Researcher: The target is flagellar protein FlgN from Bacillaceae: MTLQPVIVIMEKLLALHEGLLQLAVKKTDIVKSGDAKELQQLTKEENKFVKAIGQLEQERLTLTANLGTGATISELIEKATDSEADKLLQLKDKLTHVIKQLQERNELNEGLLQQSLQFVQVTLNSINPEPTSVTYEKAATGKKPATPTRSMFDSKA

The starting minibinder is: QSKEEMEEKMEKIEKEIEEYKKKIAEAKKSGGSKSKIIILILQLKLTFKETALLILRFLYFFLN

Predicted starting complex, target first:
């Protein structure tokens, strides 16, 4: 049996995770800037990578099931020739590094977004000395307006 | 322990993904009273969770 088809899929997965990591690094700057248009475009590109990775992972699962090998990388390496095992170990090492970096960057970007949303809320509370008095507000209603969008990331600066 | 914990974490993230998809659909339905910015923020949060799920699924392969 040959594991070359599995190796090809894993090489493609490595390239896709590297591309997604590049987008995640770019995302850090765009989240900090708050540019809604750039964030929207970046999210579209990310979704393309996410879909492609999902498809290849499904192909890998199907292929390993058809080969009758175990599902783990260690089981694949046990069945591999010396050349195949060396390649699989190299890919495992590279993929582990990229995925750990992606995990760290993803968590960083999520925290930055959350911090930015909290900062906008705190800043508004600090300069808004008092919300309109509840008693006096009853005389003027218009409560339904999309008030939550005021806490939005429209600070493109 | 890590195998079952990873499965539970993945299941939790899958539920969060469905909740965000639901919120995005609601925001799109509301139209003009919900801005594109609310939808964009929800889409960003959805993408963080989708990426986290991909990472866990792949780590699951490497560890198991």
């Amino acid at each position: 049996m040959t594991l070359q088809p599995v190796i090809v899929i894993m090489e493609k997965l490595l390239a896709l995770h590297e591309g997604l990591l590049q987008l995640a690094v770019k995302k850090t700057d765009i989240v900090k800037s708050g540019d809604a248009k750039e964030l929207q475009q970046l999210t579209k590109e990310e979704n393309k990578f996410v879909k492609a990775i999902g498809q290849l992972e499904q192909e890998r699962l199907t292929l390993t099931a058809n080969l009758g090998t175990g599902a783990t990388i260690s089981e694949l390496i046990e069945k591999a020739t010396d050349s195949e095992a060396d390649k699989l170990l190299q890919l495992k090492d590279k993929l582990t590094h990229v995925i750990k970096q992606l995990q760290e960057r993803n968590e960083l970007n999520e925290g930055l977004l959350q911090q930015s949303l909290q900062f906008v809320q705190v800043t508004l509370n600090s300069i808004n000395p008092e919300p309109t008095s509840v008693t006096y507000e009853k005389a003027a209603t218009g409560k339904k307006p999309a008030t939550p969008t005021r806490s939005m990331f429209d600070s493109k600066a | 322990q890590s195998k079952e914990e990873m499965e539970e974490k993945m299941e939790k993230i899958e539920k969060e993904i469905e909740e965000y998809k639901k919120k995005i659909a609601e925001a799109k339905k509301s139209g003009g009273s919900k801005s594109k910015i609310i939808i964009l923020i929800l889409q960003l949060k959805l993408t963080f969770k989708e990426t986290a799920l991909l990472i866990l699924r792949f780590l699951y392969f490497f560890l198991n």

All structures, and all judgements of whether an edit strengthens, weakens or preserves binding, are computed rather than measured.

Is the binder variant Ile41Leu+Ile55Lys likely to gain or lose affinity?

Modeller: Likely to lose a great deal, so the starting design remains the template. Both edits lie in the binder's second helix. Ile55 rests against target Ile99, Leu102 and Gln103; lysine hydrogen-bonds to Gln103 but leaves Leu102. Leu41 keeps target Leu117 and adds Leu113. The binder shifts, breaking its Phe48 backbone hydrogen bond to target Asn106 and its Lys49 salt bridge to target Glu110. A charge beside hydrophobic residues is a plausible cause, though neither edit is isolated.

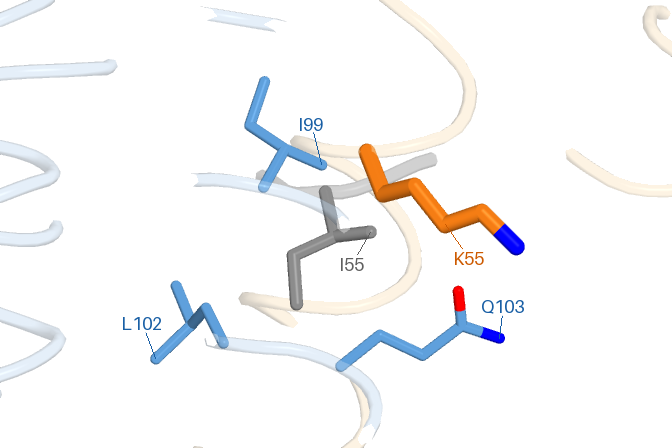
Ile55Lys, with the old side chain gray, the new one orange, and target Ile99, Leu102 and Gln103 blue. Each close-up shows one of several predicted models, with close polar atoms joined by dashes; some don't hold up in repeat predictions, and the text doesn't count them.

Researcher: Would Ser33Gly leave binding unaffected?

Modeller: Yes, predicted binding is essentially unaffected, and the template stays. Position 33 is in a binder loop, where neither serine nor glycine makes lasting contact with the target.

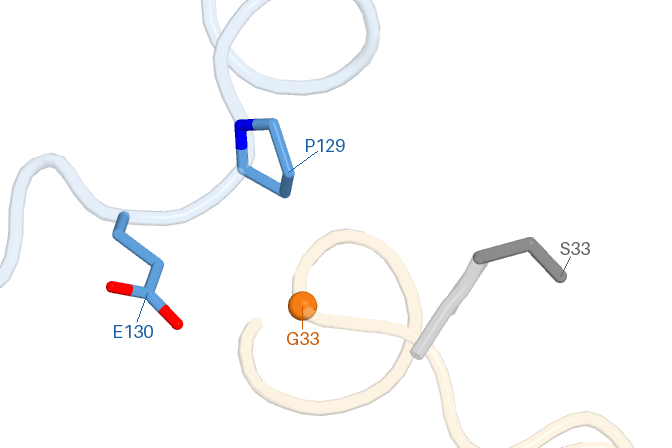
Ser33Gly near target Pro129 and Glu130, with the old binder overlaid on the new pose.

Researcher: Does Ser35Asp reduce affinity?

Modeller: No, modelled affinity seems steady, so the edit is left out. Neither residue at this second-helix position engages the target. Binder Glu50 gains a contact with target Val50, without evident benefit.

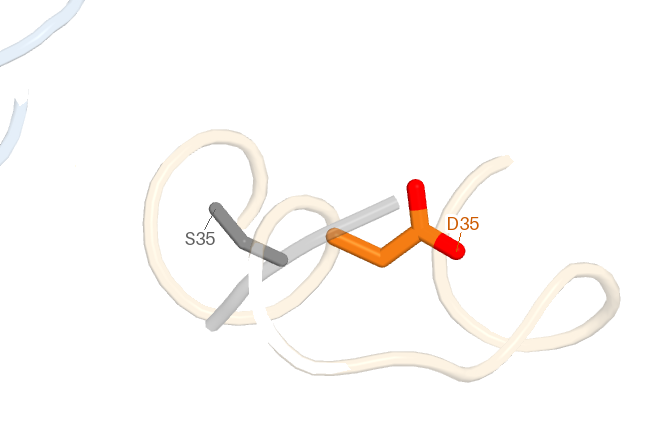
Ser35Asp, with the old binder overlaid on the new pose and no target residue near enough to draw.

Researcher: What is the expected affinity change for Leu63Ala?

Modeller: An increase is expected, and this variant becomes the template. Position 63 lies in the binder's C-terminal loop, and neither side chain holds a steady target contact. The binder's placement shifts, so a smaller residue may let it settle better, but the contacts don't explain the gain.

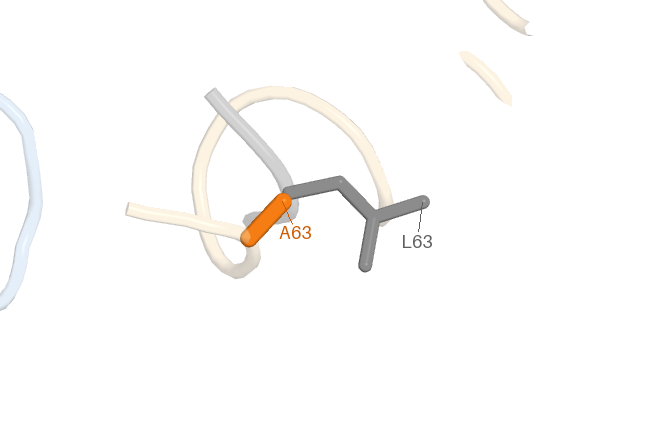
Leu63Ala, with no target residue near enough to draw.

Researcher: Is Phe48Met+Ile55Glu likely to gain or lose affinity?

Modeller: Likely to lose affinity, so neither edit is kept. In the second helix, Phe48 lies against target Lys27, Asn109, Glu110 and Leu113 and has the backbone hydrogen bond to Asn106. Methionine retains only Glu110. Glu55 keeps isoleucine's neighbours and hydrogen-bonds to target Asn106. The binder moves, its Leu40 leaves target Ala36 and Leu39, and its Lys49 salt bridge breaks. Losing the broad aromatic surface, partly burying a charge, or both could be responsible.

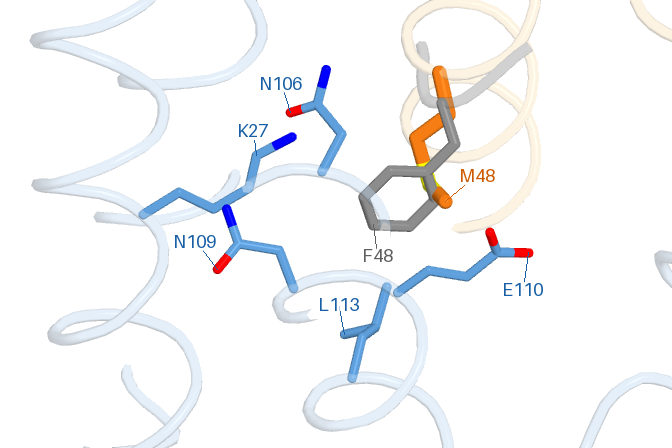
Phe48Met among target Lys27, Asn106, Asn109, Glu110 and Leu113.

Researcher: Is it true that Ser33Ile+Leu44Val would leave binding unaffected?

Modeller: Yes, computed binding is about the same, and the template stands. Loop residue 33 still has no stable partner. In the second helix, Val44 preserves leucine's contacts with target Leu39 and Leu113 and adds Thr43, suggesting that a shorter hydrophobic side chain suffices.

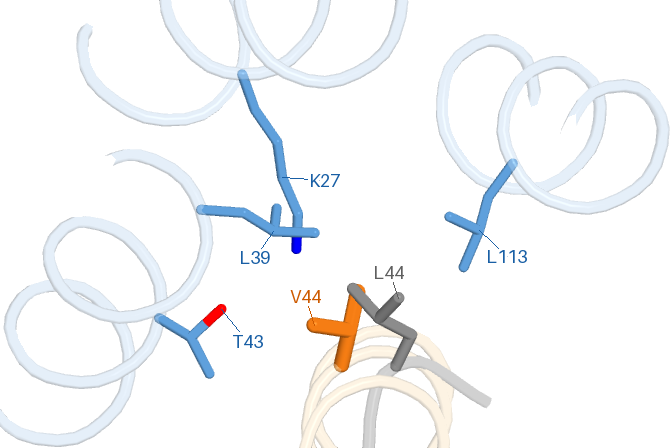
Leu44Val beside target Lys27, Leu39, Thr43 and Leu113.

Researcher: Does Ile38Thr+Thr47Tyr reduce affinity?

Modeller: No, predicted affinity seems steady, and neither second-helix edit is adopted. Position 38 has no steady target contact before or after. Thr47 touches target Glu46, while tyrosine also reaches Leu20 and Val50. Binder Thr51 gains a hydrogen bond to target Asn106, and binder Phe48 trades its own for packing. Phe48 also loses target Lys27, and binder Leu40 loses target Leu39. The gains and losses may cancel.

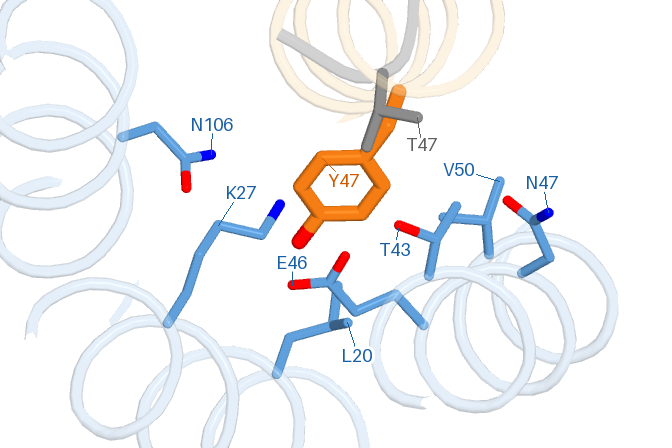
Thr47Tyr with nearby target residues including Leu20, Glu46, Val50 and Asn106.

Researcher: What affinity change is expected for Glu26Asn?

Modeller: None to speak of is expected, so Glu26 stays. Neither residue at this first-helix position contacts the target consistently, which may be why removing the charge matters little.

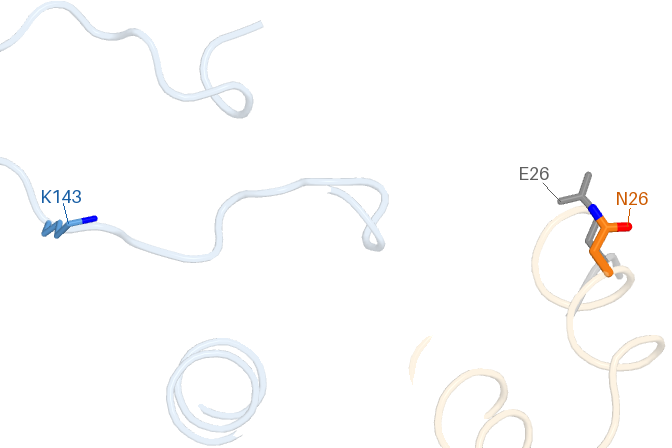
Glu26Asn near target Lys143.

Researcher: Assess whether Thr47His is likely to gain or lose affinity.

Modeller: Likely to lose affinity, so the template keeps threonine. Histidine still lies against target Glu46 and even hydrogen-bonds to it, so the contacts don't account for the loss. Size alone is an unconvincing reason, since the larger tyrosine is tolerated alongside Ile38Thr. An added hydrogen bond need not improve a design.

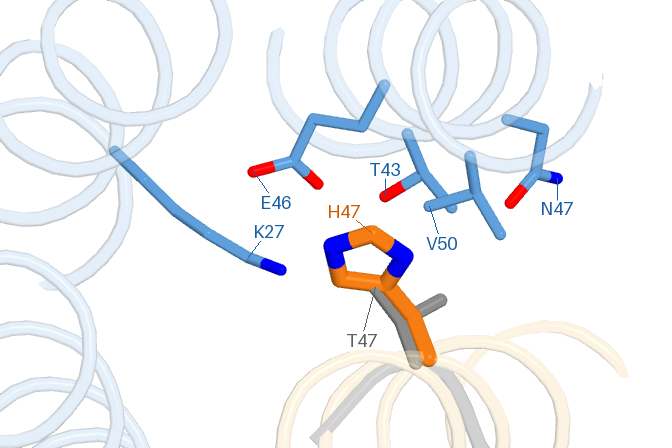
Thr47His beside target Lys27, Thr43, Glu46, Asn47 and Val50.

Researcher: Would Glu26Val leave binding unaffected?

Modeller: Yes, essentially unaffected in the prediction, and the template is unchanged. Valine finds no steady target partner either. This first-helix site appears to accept acidic, neutral polar and hydrophobic residues alike.

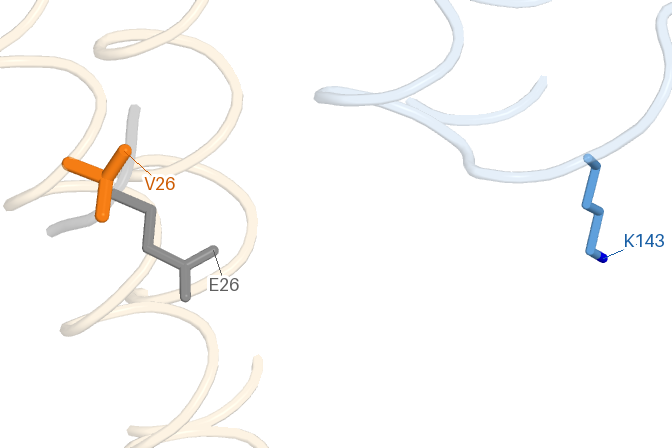
Glu26Val near target Lys143.

Researcher: Does Ser30Gln+Ile55Thr reduce affinity?

Modeller: No, computed affinity holds, and the template stays. Position 30, in the first helix, makes no lasting target contact with either residue. Thr55 maintains isoleucine's contacts with target Ile99, Leu102 and Gln103. Threonine is uncharged and branched like isoleucine, which may explain why this variant fares better than those with lysine or glutamate, although each carries another edit.

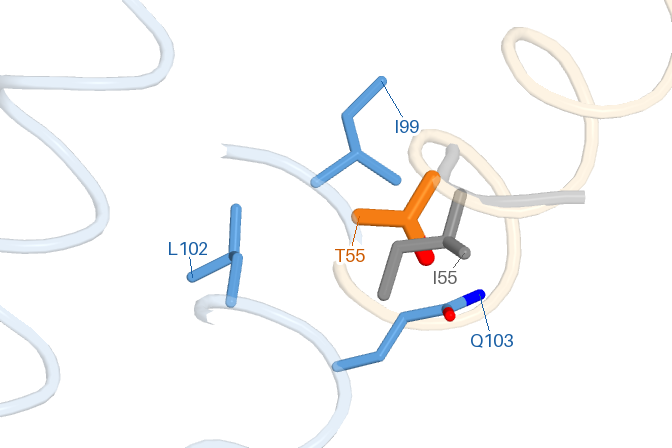
Ile55Thr against target Ile99, Leu102 and Gln103.

Researcher: What is the expected affinity change for Ser33Pro+Phe58Met?

Modeller: A predicted increase, and both edits join Leu63Ala in the template. Pro33, like serine, has no steady target contact. In the second helix, Phe58 touches target Leu13, His17, Glu57, Leu95 and Ile99, whereas methionine keeps only Leu95 and Ile99. The contacts alone therefore don't explain the gain. Flexible methionine may fit more comfortably, or proline may stiffen the loop, but neither can be credited separately.

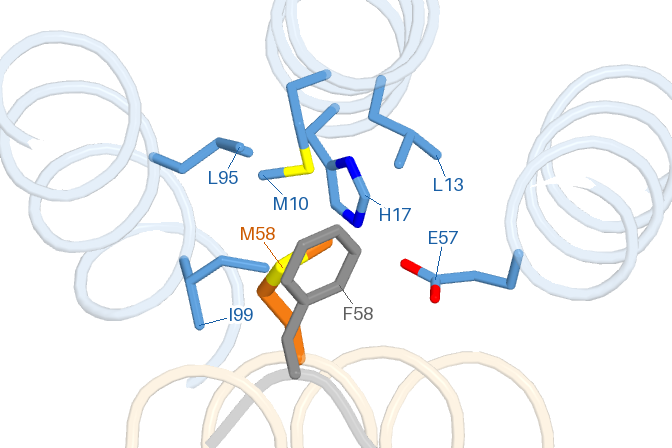
Phe58Met among target Met10, Leu13, His17, Glu57, Leu95 and Ile99.

Researcher: Is Phe61Arg likely to gain or lose affinity?

Modeller: Likely to lose affinity, so Phe61 stays. Near the end of the second helix, it nestles among target Met10, Arg60, Thr72, Ile73 and Leu76, and its backbone hydrogen-bonds to that of Ile73. Arginine exchanges these for a salt bridge to target Glu57 and contact with target Leu61. Binder Met58 gains target His17, but binder Glu50 leaves target Val50, and binder Asn64 loses its hydrogen bond to target Ser74. The charge pair apparently cannot replace the ring's packing and those hydrogen bonds.

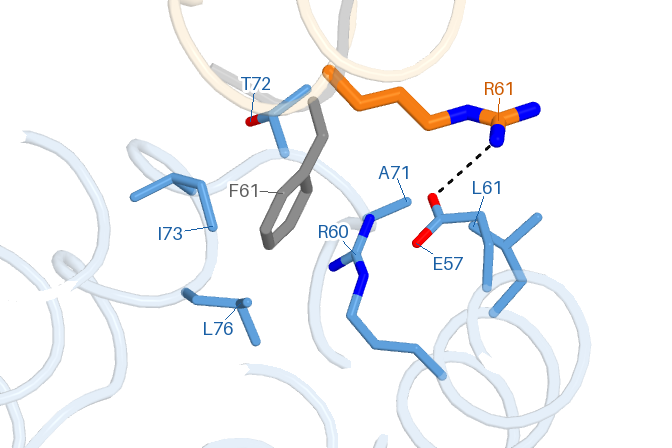
Phe61Arg with target residues including Glu57, Arg60, Leu61, Ile73 and Leu76.

Researcher: Is it true that Thr51Ile+Phe62Leu would leave binding unaffected?

Modeller: Yes, modelled binding is much the same, so neither second-helix edit is kept. Ile51 retains target Asn106 and swaps Leu102 for Leu20. Leu62 retains target Lys92 and Leu95, gives up Met10 and Ile73, and adds Thr96. As the binder shifts, its Thr47 gains target Thr43, its Leu40 loses target Leu39, and its Glu50 loses target Val50. The hydrophobic replacements seem to redistribute packing without improving it.

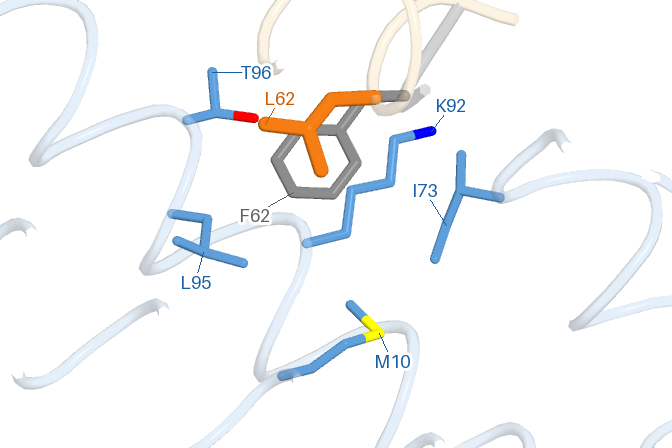
Phe62Leu among target Met10, Ile73, Lys92, Leu95 and Thr96.

Researcher: Does Lys49Leu+Leu54Phe reduce affinity?

Modeller: No, predicted affinity seems steady, and the template stands. Both sit in the second helix. Lys49 only grazes target Glu110 in this template, so little may be lost when leucine makes no stable contact. Phe54 keeps target Val50 and Ile53 while exchanging target Leu20 for Gly54, apparently an even trade.

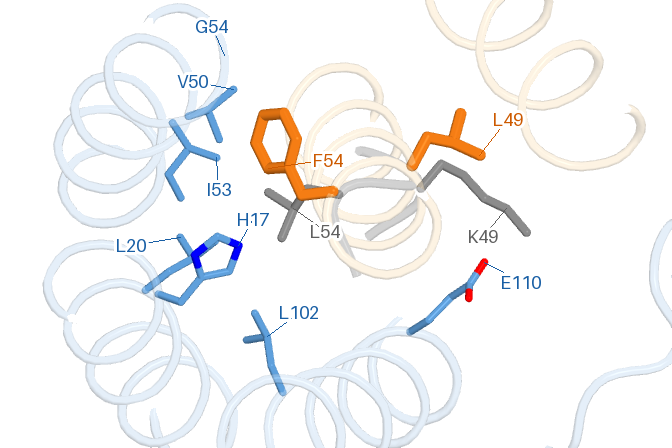
Leu54Phe and Lys49Leu with target residues including Leu20, Val50, Ile53, Gly54 and Glu110.

Researcher: What affinity change is expected for Thr51Ile+Ala63Gln?

Modeller: None to speak of is predicted, so neither is adopted. Here Ile51 keeps threonine's contacts with target Leu102 and Asn106 and adds Leu20. In the terminal loop, Ala63 only brushes target Thr72, and glutamine brushes Thr72 and Ser74. The added contacts bring no evident advantage.

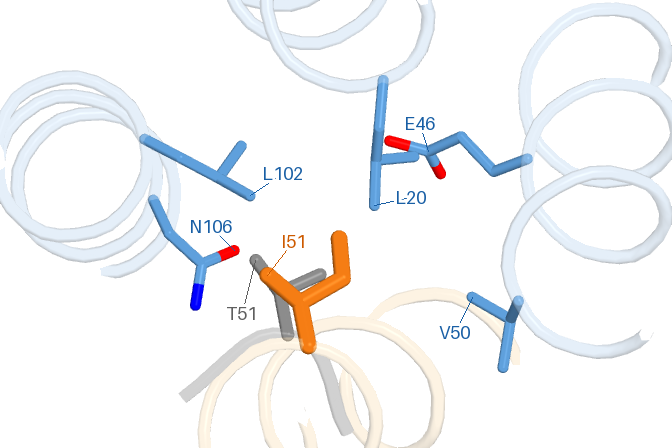
Thr51Ile among target Leu20, Glu46, Val50, Leu102 and Asn106.

Researcher: Which design is best overall?

Modeller: The template carrying Ser33Pro+Phe58Met+Leu63Ala, which is predicted to bind better than the start and has a confidently modelled interface. Its sequence is: QSKEEMEEKMEKIEKEIEEYKKKIAEAKKSGGPKSKIIILILQLKLTFKETALLILRMLYFFAN

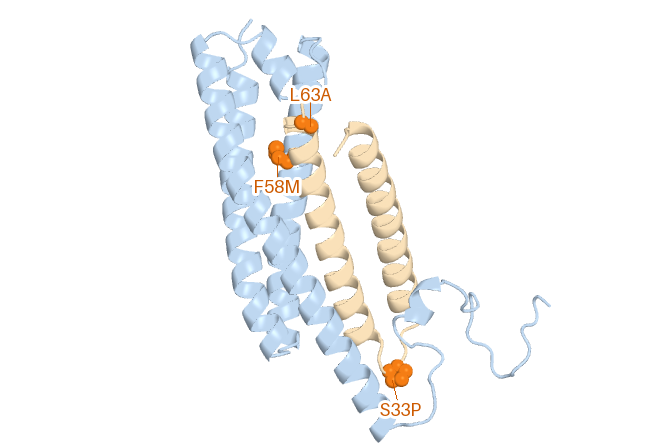
The final complex, with the target pale blue, the binder pale orange and side chains that differ from the start as orange spheres.

Researcher: What does this target want from a binder?

Modeller: The predictions favor a largely hydrophobic helical face laid along the target's helices. At one end, binder Leu40, Ile41 and Leu44 supply aliphatic packing around target Leu39, Leu113 and Leu117, and binder Phe48 spreads an aromatic ring between target Lys27 and Leu113. In the middle, binder positions 47 and 51 suit threonine, 54 takes leucine or phenylalanine, and 55 suits an uncharged, branched residue beside target Ile99 and Leu102. At the far end, binder Met58, Leu59 and Phe62 cover the patch around target Leu95 and Ile99, while binder Phe61 anchors against target Ile73 and Leu76.

The predicted gains come from alanine replacing leucine at binder position 63 and from Pro33 together with Met58, none of which adds packing of its own. The predictions argue against arginine at 61 and histidine at 47. Less certainly, because those edits come in pairs, they also discourage placing a charge at 55 or removing the ring at 48.